Q: The target is BBR47_38600, an uncharacterized N-acetyltransferase from Brevibacillus brevis.
Target sequence: MFEVRRLQINYKTLEEFQKFREFGLEELSMKEDLEANIVENDSESPFYGIYDNDLLVARMSLYKIDGKYDRYFQPAQDYYELWKLEVLPDYRSKDYGTALVNHAKSFGAPIKTNSRCRADDFWLKMGFTPVKYNLMRDRGENPYVWLPESVELQD
Starting nanobody, with residues counted straight along the chain: QVQLVESGGGLVQPGGSLRLSCAASGFTIYKAFMYWVRQAPGKGPEWLSHMTARFGLKKYTDSVKGRFTISRDNAKNTLYLQMNSLKPDDTAVYYCVALDFRLGGQLYWGQGTQVTVSS
All structures and binding outcomes discussed here are computed predictions, not measurements. The first trial takes the starting nanobody as the current lead and makes one mutation, F to I at position 33. I was wondering whether you might tell me if it makes this nanobody a weaker binder of the target.

A: Yes, a weaker binder, by prediction. F33 sits in the nanobody's first binding loop and packs against L28, E32 and A36 of the target. With I33 the model settles on no reliable placement, so no new contacts can be read. Isoleucine is greasy but lacks the flat aromatic ring, which may be what this spot misses. The current lead keeps F33.

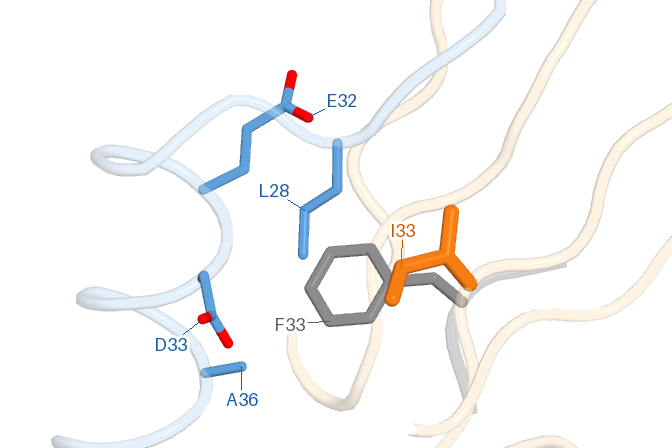
F to I at position 33, with the old side chain in gray, the new one in orange and target residues L28, E32, D33 and A36 in blue. In every panel, a dashed line is a polar contact in that particular model; some don't hold up in repeat predictions, and the text doesn't count them.

Q: The next trial pairs R to S at position 54 with L to A at position 107. Is the pair likely to strengthen binding?

A: No, it probably weakens it, and by a large margin. R54, in the second binding loop, forms a salt bridge with the target's E40, while L107, in the third, packs on the target's E141. The prediction gives the double variant no dependable pose. Serine has no charge to offer E40, and alanine is a much smaller greasy surface than leucine, so either loss could contribute. The pair can't say which matters more, and both mutations are dropped.

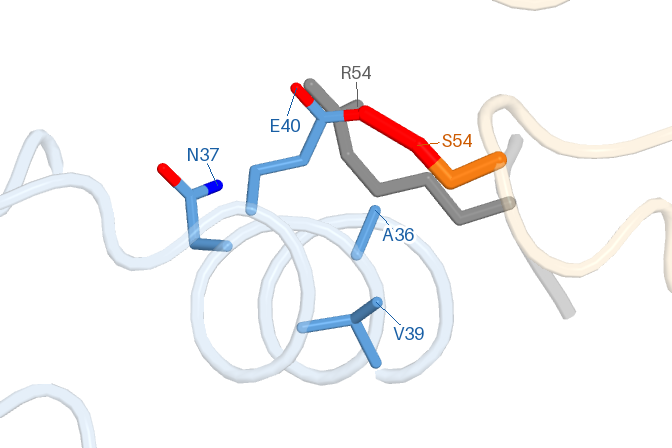
R to S at position 54, beside target residues A36, N37, V39 and E40.

Q: Now A to I at position 53 and L to F at position 103, together. Give a verdict: tighter, looser, or same binding?

A: Looser, and far looser, in the model. A53 in the second loop lies lightly against the target's A36, and L103 in the third loop just grazes the target's Y69. Both replacements are bulkier, and the predicted complex loses its definition. Extra bulk may be hard to fit at one or both places, though that is only an inference. The current lead is still the starting nanobody.

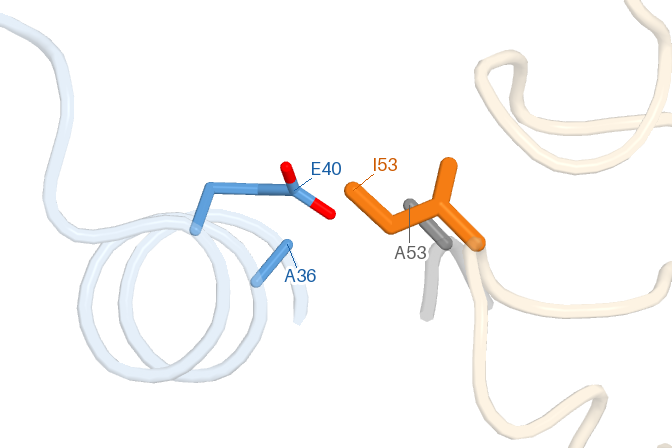
A to I at position 53, beside target residues A36 and E40.

Q: The next trial is a single mutation, F to L at position 55. Harmful or helpful?

A: Helpful, apparently: predicted binding improves. F55, in the second loop, packs on the target's E35 and V39. L55 keeps V39 and gives up E35, and elsewhere the nanobody's Y95 loses a hydrogen bond to the target's R139. A count of contacts therefore doesn't explain the gain. One possible reason is that leucine, compact and greasy, suits V39 without pressing an aromatic ring against a charged glutamate. L55 joins the current lead.

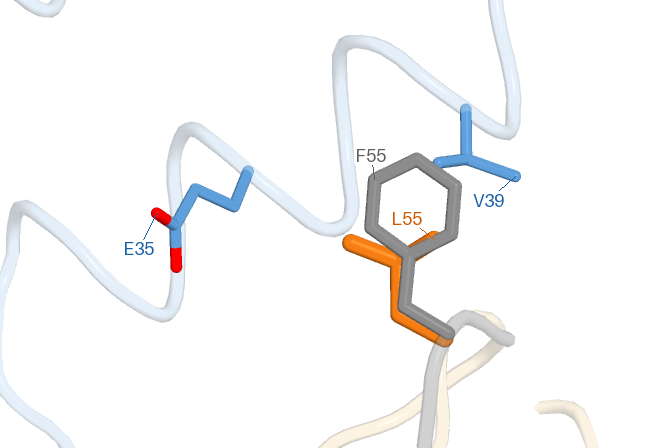
F to L at position 55, beside target residues E35 and V39.

Q: With L55 in place, Y becomes V at position 35. Pick the right word for this variant's predicted binding: stronger or weaker?

A: Weaker, and by a lot. Y35 belongs to the first loop and lies lightly against L25 and L28 of the target. V35 makes no lasting contact there, and the neighboring F33 trades its packing on A36 for packing on D33. Valine is smaller and has neither ring nor hydroxyl, so it probably can't fill tyrosine's place. Y35 stays in the current lead.

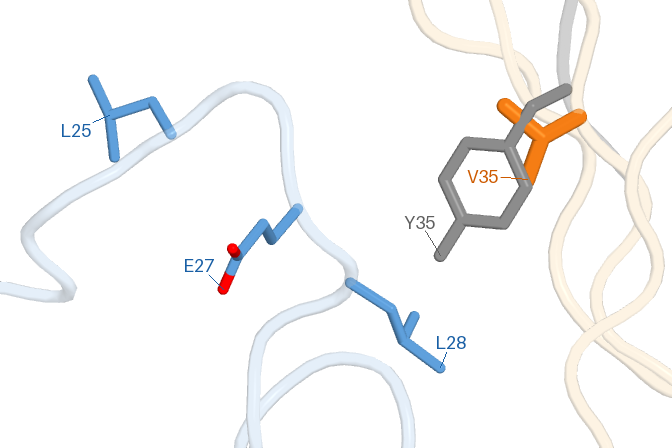
Y to V at position 35, beside target residues L25, E27 and L28.

Q: Next come two neighbors in the third loop, F to I at position 101 and R to N at position 102. I was wondering whether you might tell me if they make a weaker binder.

A: Yes, a much weaker one is predicted. F101 packs on the target's L28, Y63 and W83, and R102 forms a salt bridge with the target's E40. After the change, no trustworthy pose emerges. The pair removes an aromatic ring from a largely greasy, aromatic site and a positive charge from beside an acid. Either could be costly, and this trial doesn't separate them. The current lead is unchanged.

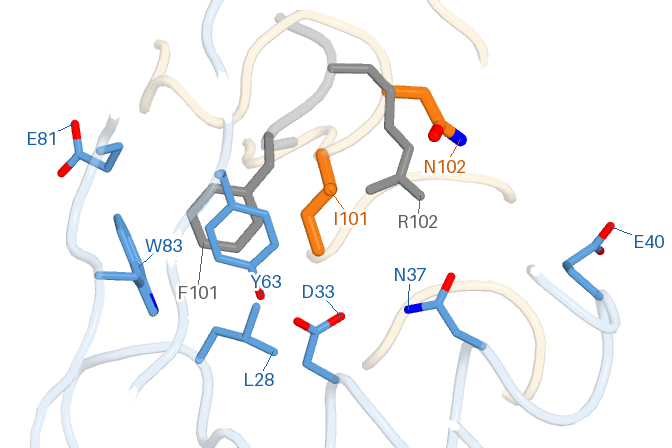
F to I at position 101 and R to N at position 102, near target residues L28, D33, N37, E40, Y63, E81 and W83.

Q: Three mutations at once: L to Y at position 55, R to S at position 102 and L to D at position 107. Is the set likely to strengthen binding?

A: No, it probably weakens it. In the current lead, L55 packs on V39, R102 is salt-bridged to E40, and L107 packs on G140, all target residues. The variant is modelled in a different pose, where Y55 lies on the target's K64 while S102 and D107 find no stable partner. Losing the positive charge opposite E40 is a plausible contributor, but the three changes can't be untangled. None is kept.

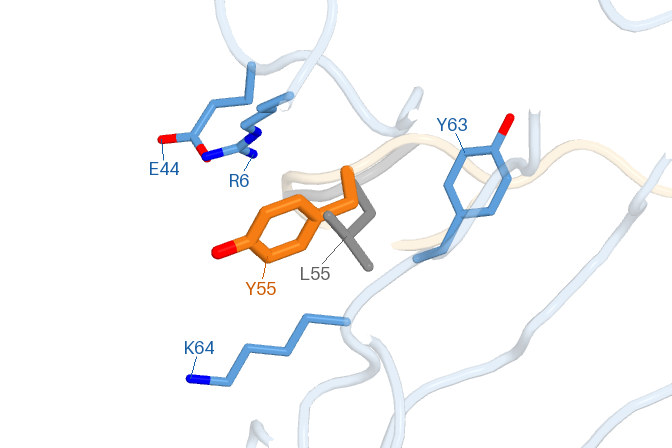
L to Y at position 55, with the old binder laid onto the new pose and target residues R6, E44, Y63 and K64 shown.

Q: Then a subtler pair in the third loop, L to V at position 99 and L to M at position 107. Give a verdict: tighter, looser, or same?

A: Looser, according to the prediction. L99 packs on the target's L28 and W83, but V99 only brushes L28. L107 gives up its packing on G140, and M107 makes slight contact with E26 and W83 instead. New hydrogen bonds from Y35 to the backbone of L28 and from Y95 to R139 don't make up for this. Valine's shorter side chain may simply reach less of the greasy surface. The current lead keeps both leucines.

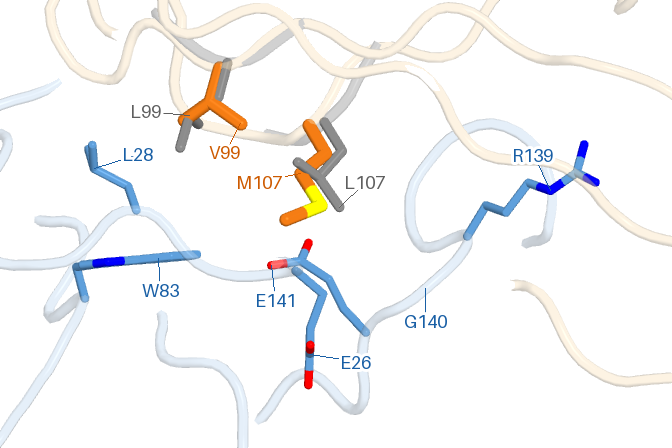
L to V at position 99 and L to M at position 107, near target residues E26, L28, W83, R139, G140 and E141.

Q: What about G to Q at position 105, on its own: harmful or helpful?

A: Harmful, apparently, and severely so. G105 sits in the third loop, lightly touching several target residues, among them I65, E81 and W83. Q105 packs on the target's Y69 instead, and new hydrogen bonds form nearby, including one from Q106 to Y79. Against that, L55 loses V39 and L103 loses Y69. The larger side chain seems to disturb neighboring contacts more than it repays them. G105 remains.

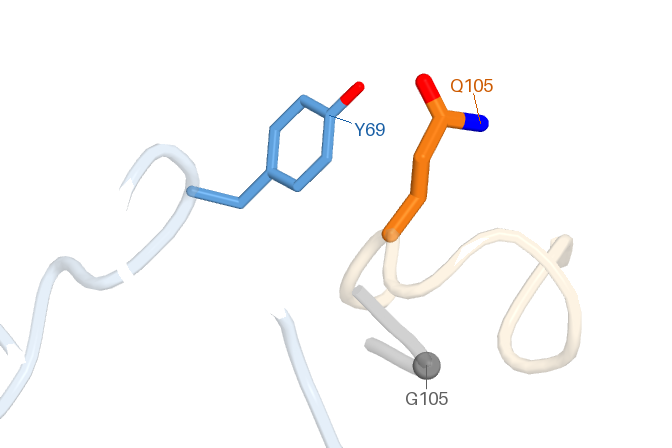
G to Q at position 105, with the old binder laid onto the new pose and target residue Y69 shown.

Q: Back to the second loop, with R to Y at position 54. Stronger or weaker?

A: Stronger, by prediction. R54 packs on A36, V39 and E40 of the target and also forms a salt bridge with E40. Y54 keeps all three packing contacts but not the salt bridge, and L103 loses its packing on Y69. An uncharged aromatic ring may suit this mixed surface, with its greasy A36 and V39, better than arginine does. Y54 joins L55 in the current lead.

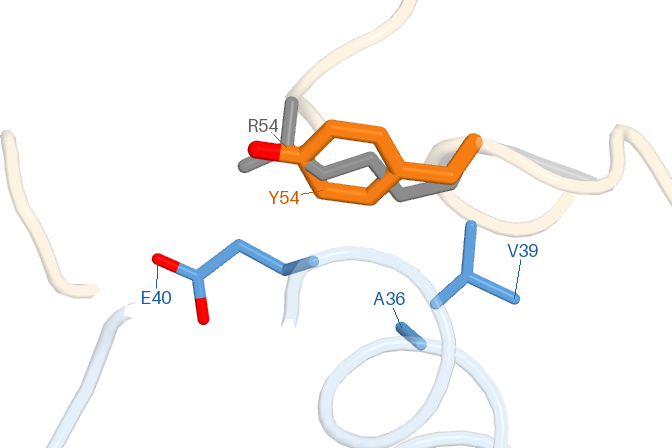
R to Y at position 54, beside target residues A36, V39 and E40.

Q: Position 105 again, this time G to N. I was wondering whether you might tell me if that makes a weaker binder.

A: Yes, far weaker in the model. G105 lies lightly against I65 and W83 of the target, while N105 packs on the target's Y63, and L107 gains packing on E141. The listed contacts look no poorer, so they don't explain the drop. Like glutamine, asparagine is polar but uncharged, and neither does well here. The current lead still has G105.

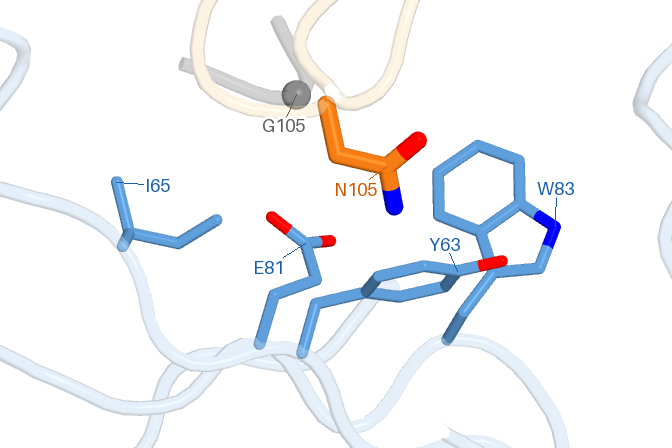
G to N at position 105, near target residues Y63, I65, E81 and W83.

Q: Now Y to S at position 54 with L to P at position 103. Is that pair likely to strengthen binding?

A: No, it probably weakens it greatly. Y54 is the ring packed on the target's A36, V39 and E40, and L103 rests lightly near Y69. The predicted placement becomes unreliable. Serine is too small to replace the ring's packing, and proline stiffens the chain, so both are suspects. The current lead keeps Y54 and L103.

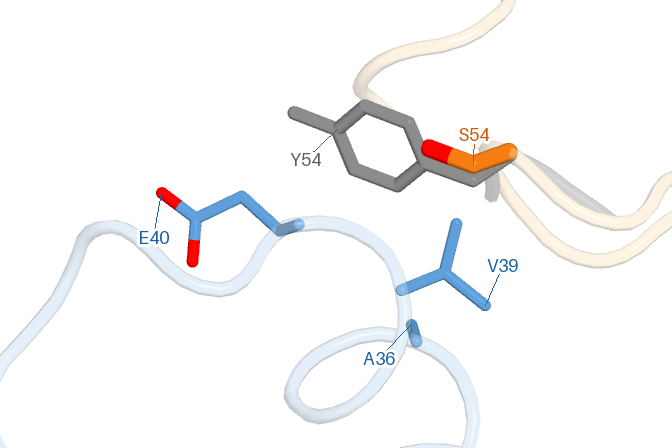
Y to S at position 54, laid onto the earlier design's pose, beside target residues A36, V39 and E40.

Q: L to G at position 107 and Y to R at position 108 come together next. Tighter, looser, or same?

A: Looser, by a wide margin, in the computed result. L107 packs on the target's G140, and Y108 makes light contact with the target's Y69. No convincing pose survives the double change. Glycine has no side chain to pack with, which is one likely loss, but R108 may share the blame. Neither mutation is carried forward.

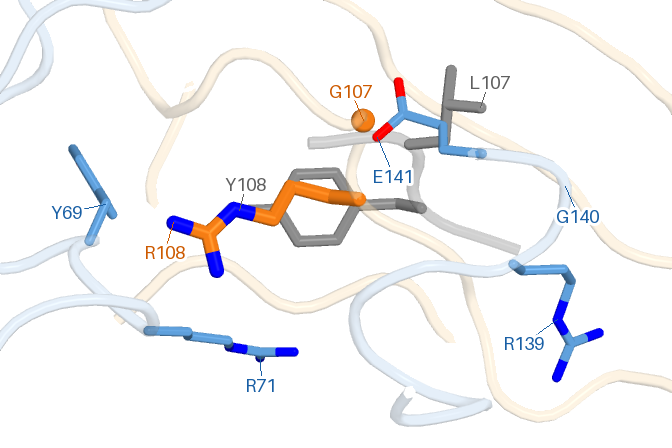
L to G at position 107 and Y to R at position 108, near target residues Y69, R71, R139, G140 and E141.

Q: A triple follows: F to D at position 33, L to A at position 55 and F to P at position 101. Harmful or helpful?

A: Harmful, apparently, and strongly. F33 packs on L28, E32 and A36, L55 on V39, and F101 on L28, Y63 and W83, all on the target. The model can't place the variant with confidence. Three greasy side chains are lost or cut down, and D33 would bring a negative charge close to the acidic E32. The trial can't rank those costs. The current lead stands.

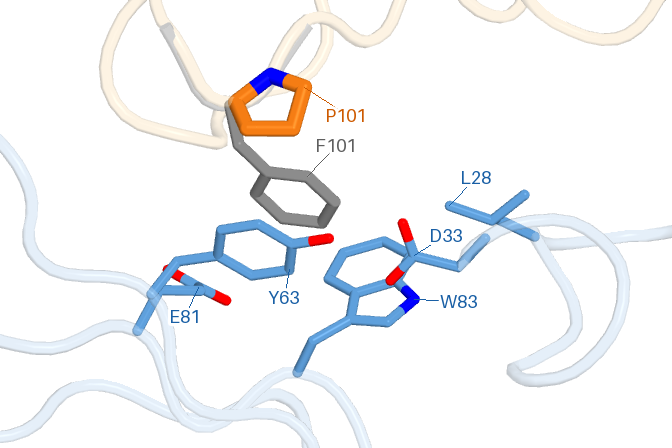
F to P at position 101, laid onto the earlier design's pose, near target residues L28, D33, Y63, E81 and W83.

Q: Next, L to E at position 103 and G to D at position 104. Pick the word: stronger or weaker?

A: Weaker, and far weaker as predicted. L103 touches the target's Y69 lightly, and G104 does the same with I65, Y69 and Y79. With two acids there, the pose is no longer dependable. Adding two negative charges beside mostly greasy and aromatic residues is a poor match, which may be the reason. L103 and G104 stay.

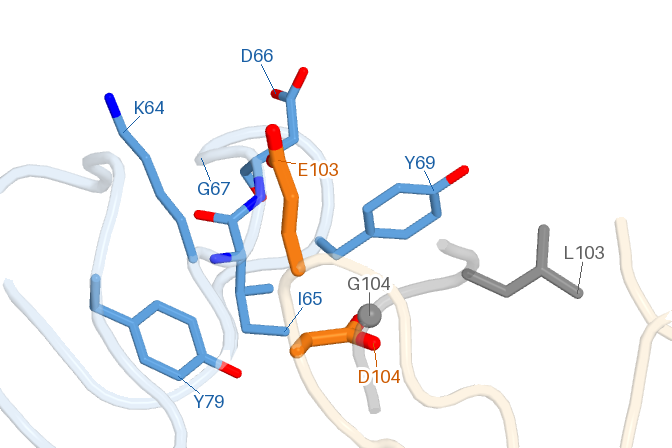
L to E at position 103 and G to D at position 104, laid onto the earlier design's pose, near target residues K64, I65, D66, G67, Y69 and Y79.

Q: Two adjacent glycines change in the next trial, G to N at position 104 and G to R at position 105. I was wondering whether you might tell me if this makes a weaker binder.

A: Not weaker; stronger, in fact, by prediction. N104 now packs on the target's Y69. R105 forms a salt bridge with D33, hydrogen-bonds to Y63, and packs on Y63, E81 and W83. Some packing is lost nearby, including F33 on E32 and L99 on L28. Arginine's positive charge, which glutamine and asparagine lack, is a likely reason that it works at 105, although N104 arrives with it and may help. Both enter the current lead, beside L55 and Y54.

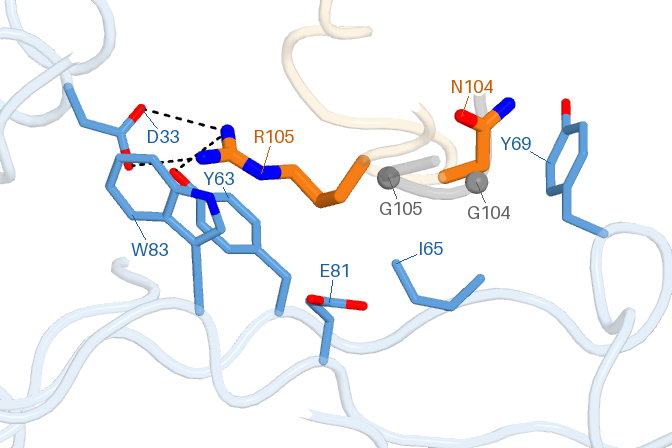
G to N at position 104 and G to R at position 105, near target residues D33, Y63, I65, Y69, E81 and W83.

Q: Finally, A to Y at position 32, F to A at position 33 and A to P at position 53. Is this trio likely to strengthen binding?

A: Yes, likely. Y32 has no lasting contact with the target, just like A32 before it. A33 only grazes L28, where F33 packed on L28 and A36, but P53 now packs on those same two residues. Y35 gains a hydrogen bond to the backbone of L28, and Y54 gains one to E40. P53 may be taking over the surface that F33 gave up, though the trio doesn't isolate any one mutation. All three are kept.

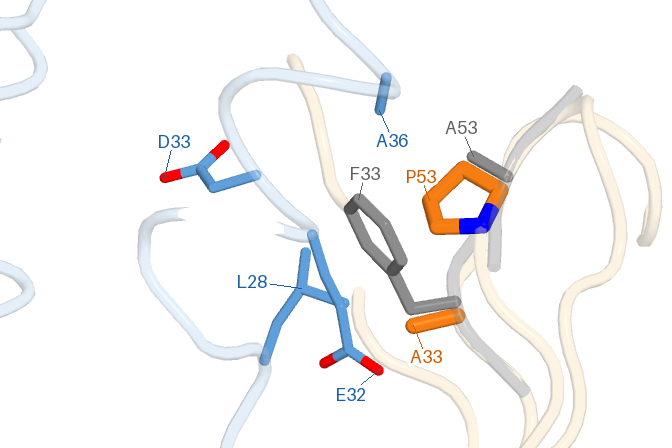
F to A at position 33 and A to P at position 53, near target residues L28, E32, D33 and A36.

Q: Which design is the overall best, then?

A: The one from that last trial. It carries Y32, A33, P53, Y54, L55, N104 and R105, and it is predicted to bind far more strongly than the starting nanobody.
Final nanobody: QVQLVESGGGLVQPGGSLRLSCAASGFTIYKYAMYWVRQAPGKGPEWLSHMTPYLGLKKYTDSVKGRFTISRDNAKNTLYLQMNSLKPDDTAVYYCVALDFRLNRQLYWGQGTQVTVSS

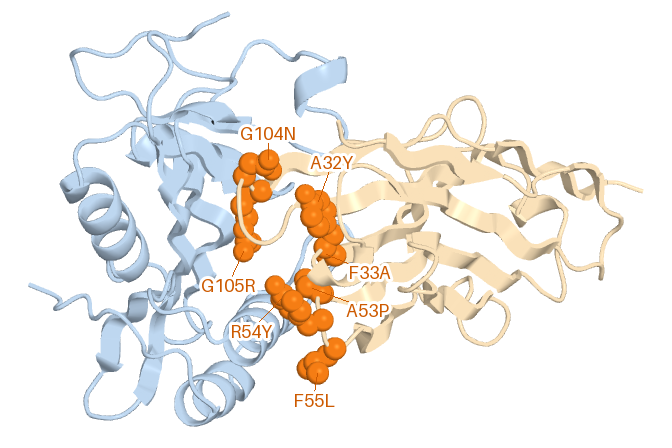
The whole final complex, with the target in pale blue, the nanobody in pale orange and the side chains that differ from the start as orange spheres.

Q: What does this target want from a binder?

A: The predictions favor greasy and aromatic side chains set among well-placed positive charges. The target's helix offers A36 and V39 alongside the acids E32, D33 and E40. Facing it, Y54 and L55 are the best-supported choices, since each improves the prediction as a single mutation. Serine at 54 appears only in failing pairs.

In the third loop, the favored pattern is leucine at 99, an aromatic ring at 101 to meet L28 and A36, and arginine at 102 to meet E40. Leucine at 107 also looks worth keeping, as alanine, aspartate, methionine and glycine all appear there in losing sets. Those replacements always came with others, so the evidence is suggestive. At 105, arginine can reach D33, Y63, E81 and W83, whereas glutamine and asparagine each fare badly alone.

Y35 should stay a tyrosine rather than become valine. Position 33 is less settled: isoleucine alone hurts, yet alanine is accepted alongside Y32 and P53. K59, which forms a salt bridge with E32, and W47, Y95 and W109, which pack at the edges of the interface, are never varied, so their importance is untested.

What to avoid, on these predictions, is acid facing the target's acidic helix or its greasy, aromatic patch, small polar residues where a ring packs, and bulk added at 53 or 103.